Editing a nanobody against ribosomal protein bS6

The target was the small ribosomal subunit protein bS6 from Spirochaeta thermophila: MTSLAISLKMVRQAEKRRKTVRTYELVCVFRSEQELYAQGKQKTVEVLSKHEAQIQKEEDMGERQLAYQIKKQTRGHYYVWVFNAKPEIISKLEHDLKYIPEVLRFLVTRVDTK

The starting binder was a nanobody, numbered here sequentially along its chain: EVQLQASGGGFVQPGGSLRLSCAASGSTDSVFAIGWFRQAPGKEREFVSAIRPFGSGRSYYADSVKGRFTISRDNSKNTVYLQMNSLRAEDTATYYCAPIYLGPSGLEYDYWGQGTQVTVSS

Modelled complex:
């Protein structure tokens, strides 16, 4: 196999992955204090926007008991976004979310998997 | 806290169907999902399926069971069901349901109650 043929195959695969938009779900657990919850939620929306994630649905799941203490908190405010994005931005999104102090936990999963 | 009881196992021929039940008692306020796991003799326990018990609910499936198994919940009975269709010999295992929690490194689970035996054989 020639070097050119290998290069064209790699370019085609990269183009396919970058053009593919998938549906993801982000679950966040925020600080439950009203001001901190509002700040955490807003910062999370900004991170989603920064990475061109297109929000499709939102669900406020309210304050719930945590199974164990997180940053000295026994309760947290759960919130869910369903969004469309390219797969390559997910790790960048997760890196940004890790540094939001008002986010106690988060989980990103892919929704449109068959 | 929450206590989960699995039931509904049995013997079935390949291609057959069974429905397992996971009845919950106690509070699910801290539970992220209720999940099904299985363990065959000589093998490690593996994830099968899970469903969130709150909100709009969401279901999760291991690749090996997608399209054949369906997880559901009945809030009035506080029960989660696993409908298993197109059963194969490799589905033979003890099936357990367990609470799943959202921990610092992702999803975690802590305790397994009594399981229910599913045997798929000619």
């Amino acid at each position: 196999m020639t070097s050119l043929a290998i290069s064209l195959k790699m370019v085609r695969q990269a183009e396919k992955r970058r053009k593919t938009v998938r549906t993801y779900e982000l679950v966040c657990v925020f600080r439950s204090e009203q001001e901190l919850y509002a700040q955490g939620k807003q910062k999370t929306v900004e991170v989603l926007s920064k990475h061109e994630a297109q929000i499709q649905k939102e669900e406020d799941m309210g304050e719930r008991q945590l199974a164990y203490q997180i940053k000295k908190q026994t309760r947290g405010h759960y919130y869910v976004w369903v969004f469309n994005a390219k797969p390559e931005i997910i790790s960048k999104l997760e890196h940004d979310l890790k540094y939001i102090p008002e986010v106690l936990r988060f989980l990103v999963t892919r929704v449109d998997t068959k | 806290e929450v206590q989960l009881q699995a039931s509904g196992g049995g013997f079935v021929q390949p291609g057959g169907s069974l429905r397992l039940s996971c009845a919950a008692s106690g509070s699910t306020d801290s539970v992220f999902a209720i999940g099904w796991f299985r363990q065959a003799p000589g093998k490690e326990r593996e994830f099968v399926s899970a469903i969130r018990p709150f909100g709009s609910g969401r279901s999760y499936y291991a690749d090996s069971v997608k399209g054949r198994f369906t997880i559901s919940r009945d809030n009035s009975k506080n029960t989660v069901y696993l409908q298993m269709n197109s059963l194969r010999a490799e589905d033979t295992a003890t099936y357990y349901c367990a609470p799943i929690y959202l921990g610092p490194s992702g999803l975690e689970y802590d305790y397994w109650g009594q399981g229910t035996q599913v045997t798929v054989s000619s």

The site lay mostly on the target's strands, where hydrophobic Val27, Met61, Tyr78 and Leu107 sat among charged Glu25, Glu59, Arg64 and Arg105, with a loop carrying Ala67 and Tyr68 alongside. Every structure and outcome here was computed, and none was measured in an assay. Each candidate was built on the best design so far, the baseline, and compared with it.

We begin with arginine 58 to proline, in the binder's CDR2. The arginine formed a salt bridge with target Glu25 and hydrogen bonds to Thr109 and the Arg110 backbone. Of the two designs, the better predicted binder was the baseline. Proline still lay against target Glu25 and Val111, but it could replace none of those polar bonds, which probably explained the loss.

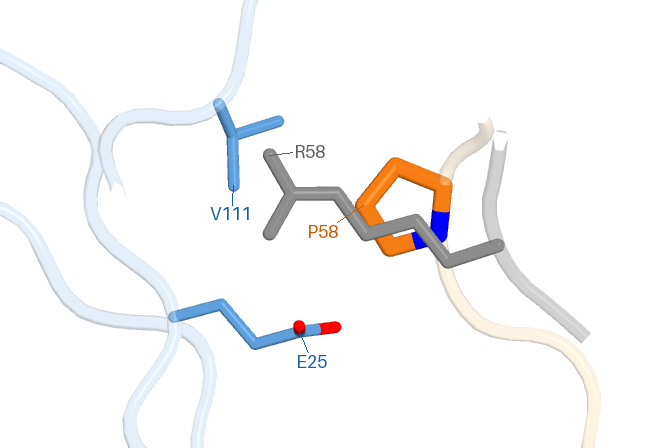
Arginine 58 to proline beside target Glu25 and Val111, with the old side chain gray, the new one orange and target residues blue. Dashes in these pictures mark polar contacts in a single prediction; the text goes by what most predictions agree on, which may be fewer bonds.

Next came isoleucine 100 to leucine, at a CDR3 position with no lasting target contact. Per the model, binding moved upward, and this became the baseline. Leucine made no lasting contact either. Elsewhere, binder Ser30 reached target Leu66 and binder Gly103 lost a backbone hydrogen bond, so the contacts offered no clear explanation.

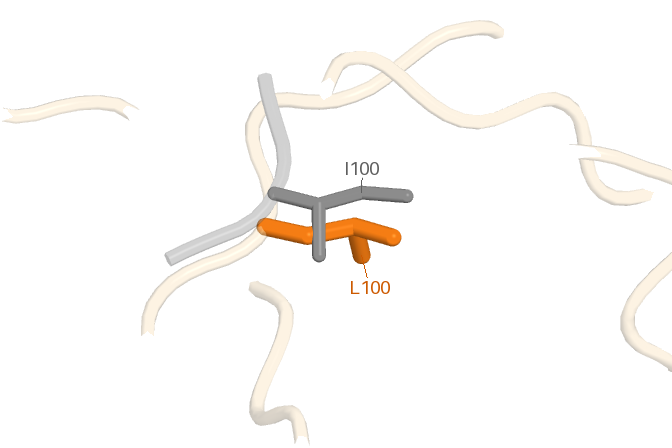
Isoleucine 100 to leucine, with no target residue near enough to draw.

Another candidate paired arginine 58 to leucine with leucine 102 to isoleucine. Arg58 had its polar bonds, while Leu102, in CDR3, rested on target Arg105 and Leu107. The pair was predicted to be strongly unfavorable for binding. Leu58 made only packing contacts, with target Glu25 and Val111, and Ile102 met Val27 and Arg105. The lost bonds were a plausible cause, though this candidate could not separate the edits.

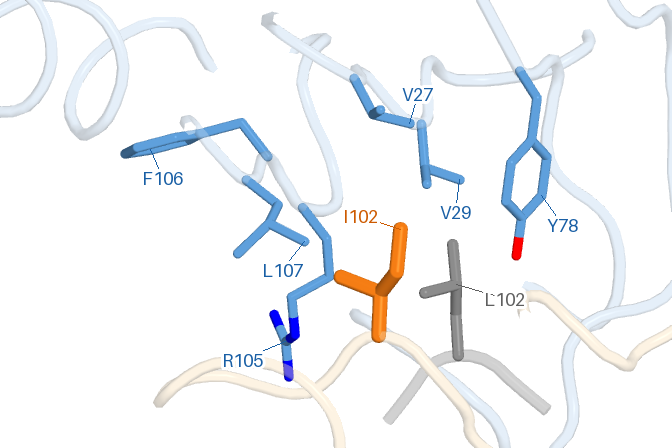
Leucine 102 to isoleucine among target Val27, Arg105, Phe106 and Leu107.

Then came arginine 52 to tyrosine with tyrosine 101 to tryptophan. Arg52, in CDR2, formed a salt bridge with target Glu25, and Tyr101, in CDR3, leaned on target Ala67. The modelled binder held the target far less firmly. Tryptophan kept Ala67, but Tyr52 only grazed Glu25, Val27 and Met61. The pose shifted and binder Arg58 lost its hydrogen bonds, suggesting that one or both new rings fitted poorly.

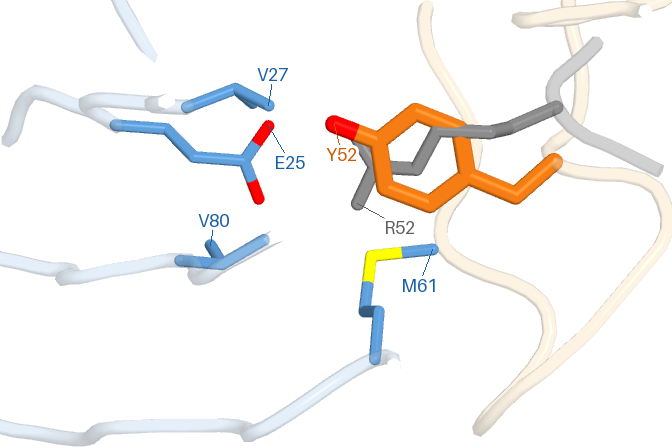
Arginine 52 to tyrosine near target Glu25, Val27 and Met61.

Arginine 58 to leucine was also tried alone, replacing the side chain bonded to target Glu25, Thr109 and Arg110. Between candidate and baseline, the prediction favored the baseline. Leucine merely rested against Glu25. As with proline, the likely lesson was that packing could not make up for the arginine's bonds in this pose.

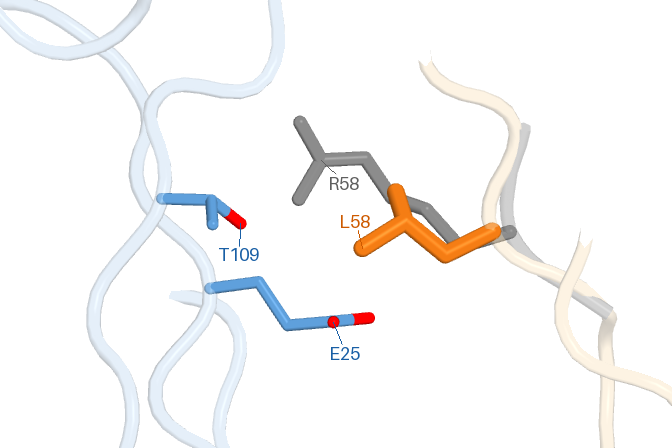
Arginine 58 to leucine beside target Glu25 and Thr109.

Leucine 102 to isoleucine likewise had its own turn, at the position touching target Arg105 and Leu107. Computed binding rose, and the edit was carried forward. Isoleucine kept both contacts and added target Val27 and Phe106, while binder Phe32 reached Tyr78 and binder Thr28 lost its bond to Arg64. Branching nearer the backbone seemed to suit this largely hydrophobic patch, although it had not rescued the earlier pair.

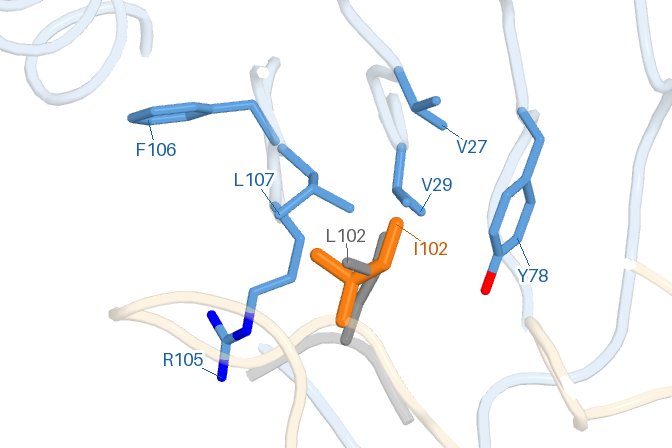
Leucine 102 to isoleucine with target Val27, Arg105, Phe106 and Leu107.

In CDR3, serine 105 to arginine replaced a residue with no regular target contact. The edit was predicted to be neutral for binding, and the baseline stayed. The arginine only brushed target Ala5. Other binder residues picked up contacts with the target's N-terminal stretch, to no apparent benefit.

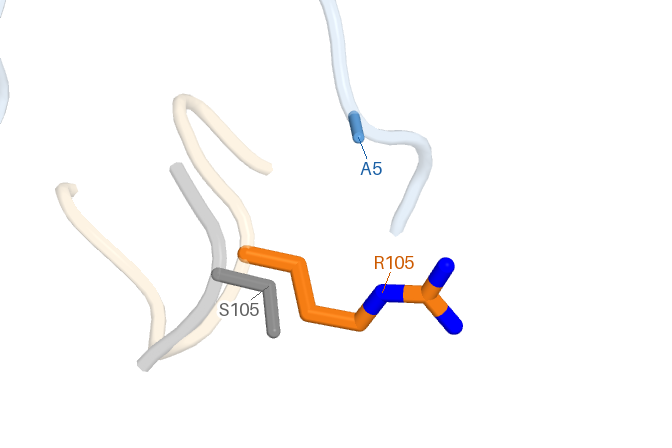
Serine 105 to arginine near target Ala5.

Glycine 103 to arginine changed a CDR3 residue that skimmed target Tyr68, Arg105 and Phe106. In the model, the binder held the target much less firmly. The arginine lay against Tyr68, but the pose moved, parting binder Ile102 from target Phe106 and binder Phe32 from target Leu107. There was probably too little room for a long side chain, and a positive charge near target Arg105 may have added to the cost.

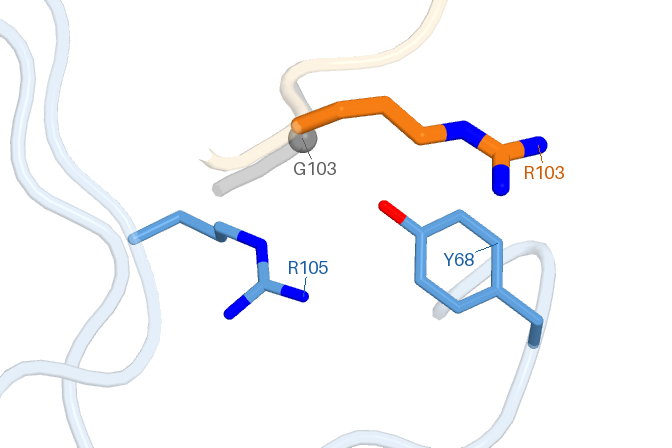
Glycine 103 to arginine beside target Tyr68 and Arg105.

Back in CDR2, arginine 52 to threonine came with proline 53 to isoleucine. Arg52 had its salt bridge to target Glu25, and Pro53 had no stable contact. The better predicted binder was the candidate, so both edits entered the baseline. Thr52 settled on target Met61, and Ile53 lightly touched Arg64. In a shifted pose, the backbones of binder Thr28 and Val31 bonded to target Arg64, and binder Phe54 reached Tyr78, while binder Arg58 lost its bond to Thr109. This reseating may have outweighed the lost salt bridge, but neither edit could be credited alone.

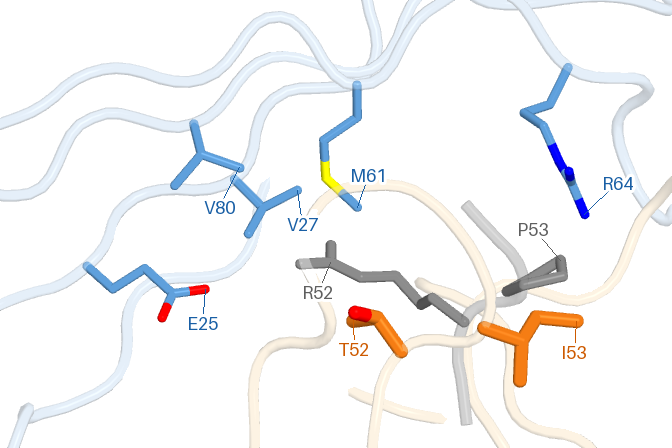
Arginine 52 to threonine and proline 53 to isoleucine near target Glu25, Met61 and Arg64.

Leucine 100 to isoleucine was then combined with serine 105 to aspartate, at two binder positions without persistent target contacts. Predicted binding moved sharply downward. The model could not place this binder reliably, so there were no contacts to interpret. The reversal at 100 may have contributed, given the earlier preference for leucine.

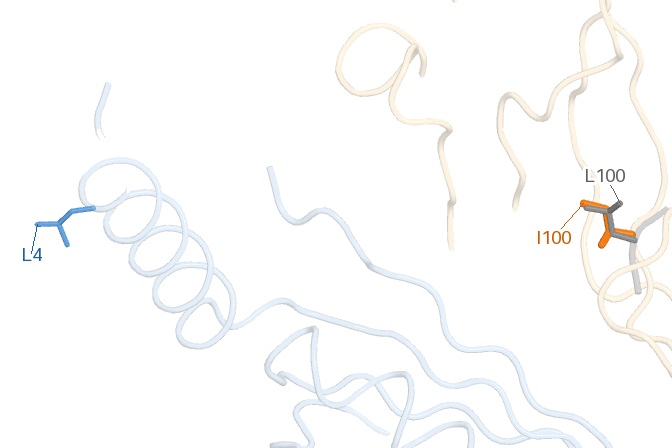
Leucine 100 to isoleucine, shown with target Leu4.

Tyrosine 101 to phenylalanine came with serine 105 to glycine. The tyrosine touched target Met1 and Ala67, while the serine remained free. Together the edits were computed to be neutral, and neither was kept. Phenylalanine retained Ala67 and glycine made no lasting contact, suggesting that the ring at 101 could do without its hydroxyl.

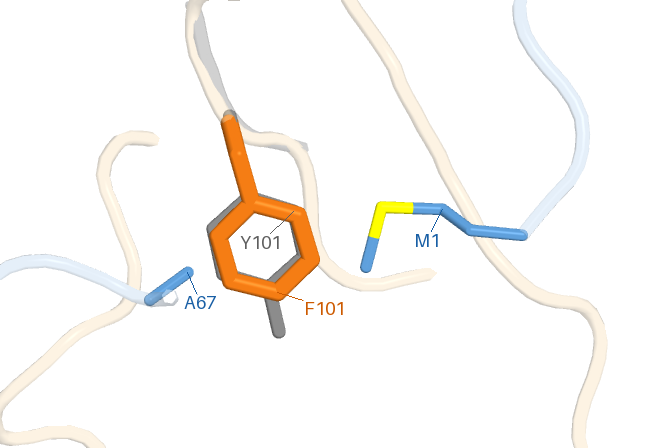
Tyrosine 101 to phenylalanine with target Met1 and Ala67.

Isoleucine 102 to phenylalanine was paired with serine 105 to tyrosine. The isoleucine sat on target Val27, Arg105, Phe106 and Leu107, and the serine had no steady partner. The binder was predicted to hold the target less firmly. Phe102 reached target Val29 and Tyr78 but lost Phe106, and Tyr105 just grazed target Arg105. Binder Pro104 also slipped from target Arg105 to Tyr68, so the added bulk may have displaced the loop.

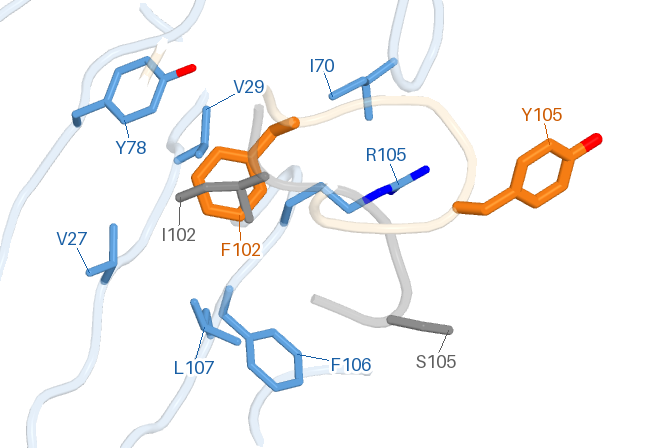
Isoleucine 102 to phenylalanine and serine 105 to tyrosine near target Val27, Val29, Tyr78 and Arg105.

Proline 104 to glycine accompanied serine 105 to asparagine. The proline, in CDR3, lay against target Arg105, whereas the serine was unengaged. Of the two designs, the baseline was by far the better predicted binder. The candidate had no trustworthy pose. Trading rigid proline for flexible glycine may have loosened the loop, though the asparagine could not be ruled out.

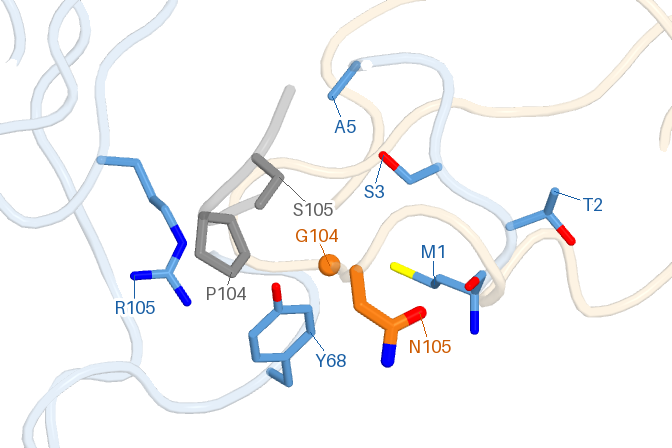
Proline 104 to glycine and serine 105 to asparagine, overlaid on the earlier pose near target Tyr68 and Arg105.

Serine 105 to arginine returned on this newer baseline, where the serine still lacked a partner. Modelled binding moved neither up nor down, and serine stayed. The arginine found no lasting contact, consistent with a position that contributed little directly.

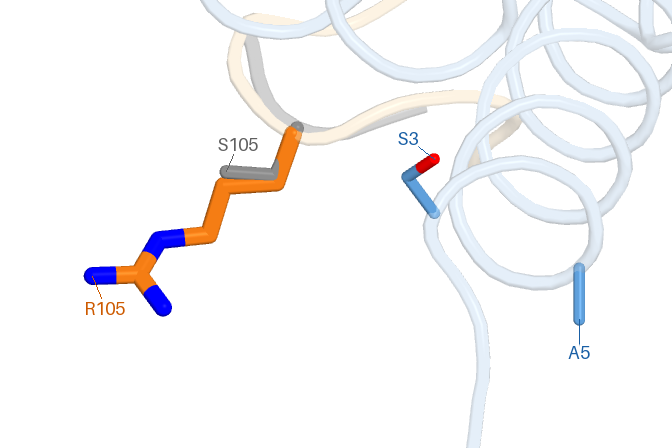
Serine 105 to arginine near target Ser3 and Ala5.

Aspartate 29 to valine, in CDR1, came with isoleucine 102 to methionine. The aspartate's backbone bonded to target Arg64, and the isoleucine occupied its patch between target Val27 and Leu107. The combination was predicted to be highly unfavorable. Valine kept the backbone bond, but neighbouring Val31 lost its own. Methionine reached target Val29 while giving up Val27 and Phe106. Either disturbance could have been responsible.

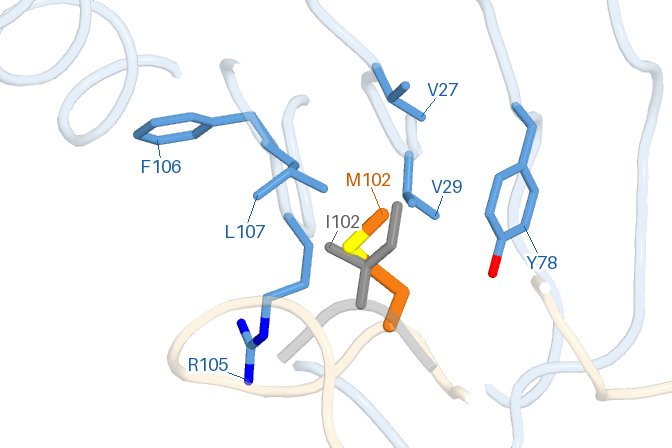
Isoleucine 102 to methionine among target Val27, Val29, Phe106 and Leu107.

Threonine 28 to isoleucine was joined by threonine 52 to tyrosine. Thr28, in CDR1, bonded through its backbone to target Arg64, and Thr52 rested on target Met61. The modelled binder held on far less firmly. Ile28 lost contact, Tyr52 lay against target Glu25, and binder Asp29 and Val31 also let go of Arg64. Losing those backbone bonds was a likely cause, though which edit triggered it was unclear.

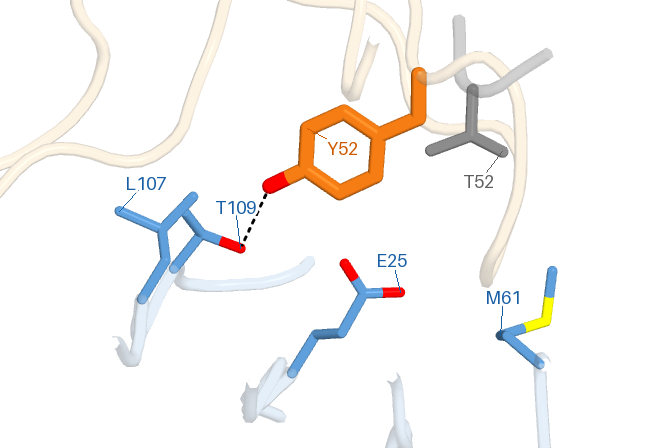
Threonine 52 to tyrosine near target Glu25 and Met61.

Serine 30 to tryptophan came with arginine 58 to leucine. The serine, in CDR1, touched target Gln65 and Ala67. The arginine now formed salt bridges with target Glu25 and Glu59 and touched Val80. The better predicted binder was the candidate, which became the baseline. Trp30 kept the serine's partners, presumably covering them more broadly, and Leu58 lay on target Glu25, Met61 and Val80. Leucine may have suited these more hydrophobic surroundings better than its earlier ones, or the tryptophan may have offset its cost.

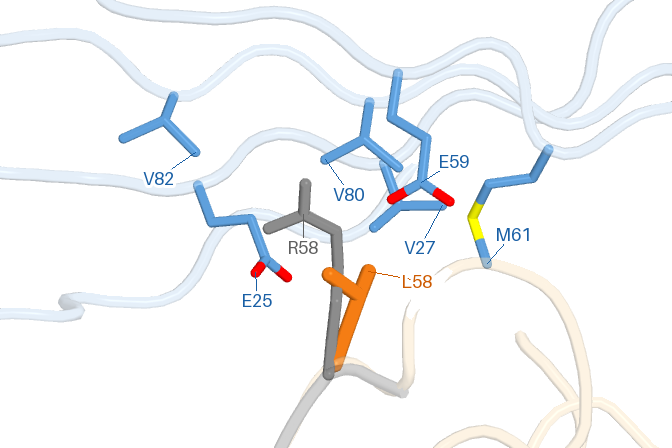
Arginine 58 to leucine among target Glu25, Glu59, Met61 and Val80.

That design was the best overall, with a confidently modelled interface and far better predicted binding than the start. It carried Trp30, Thr52, Ile53, Leu58, Leu100 and Ile102: EVQLQASGGGFVQPGGSLRLSCAASGSTDWVFAIGWFRQAPGKEREFVSAITIFGSGLSYYADSVKGRFTISRDNSKNTVYLQMNSLRAEDTATYYCAPLYIGPSGLEYDYWGQGTQVTVSS

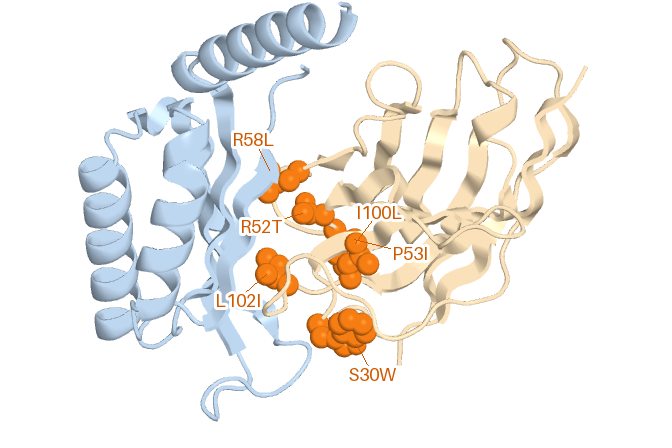
The final complex, with the target pale blue, the binder pale orange and the changed side chains as orange spheres.

So what did this target want? The predictions favored hydrophobic cover across its strands: binder Ile102 on target Val27, Arg105, Phe106 and Leu107, with binder Phe32 and Phe54 against Tyr78, and binder Thr52 and Leu58 against Met61. Around that core, the favored design had backbone bonds from binder Thr28 and Val31 to target Arg64, hydrogen bonds from binder Ser56 to Glu59 and Tyr60 to Glu25, and aromatic rings at binder positions 30 and 101 on target Ala67. Leucine was preferred to isoleucine at binder position 100, despite making no lasting contact.

The predictions argued against replacing binder Gly103 with arginine, and against removing Arg58 while it still bonded to target Thr109. Less certainly, because these edits came in pairs, they disfavored tyrosine at 52, phenylalanine or methionine at 102, and the loss of Pro104. No edit at binder position 105 brought a predicted gain.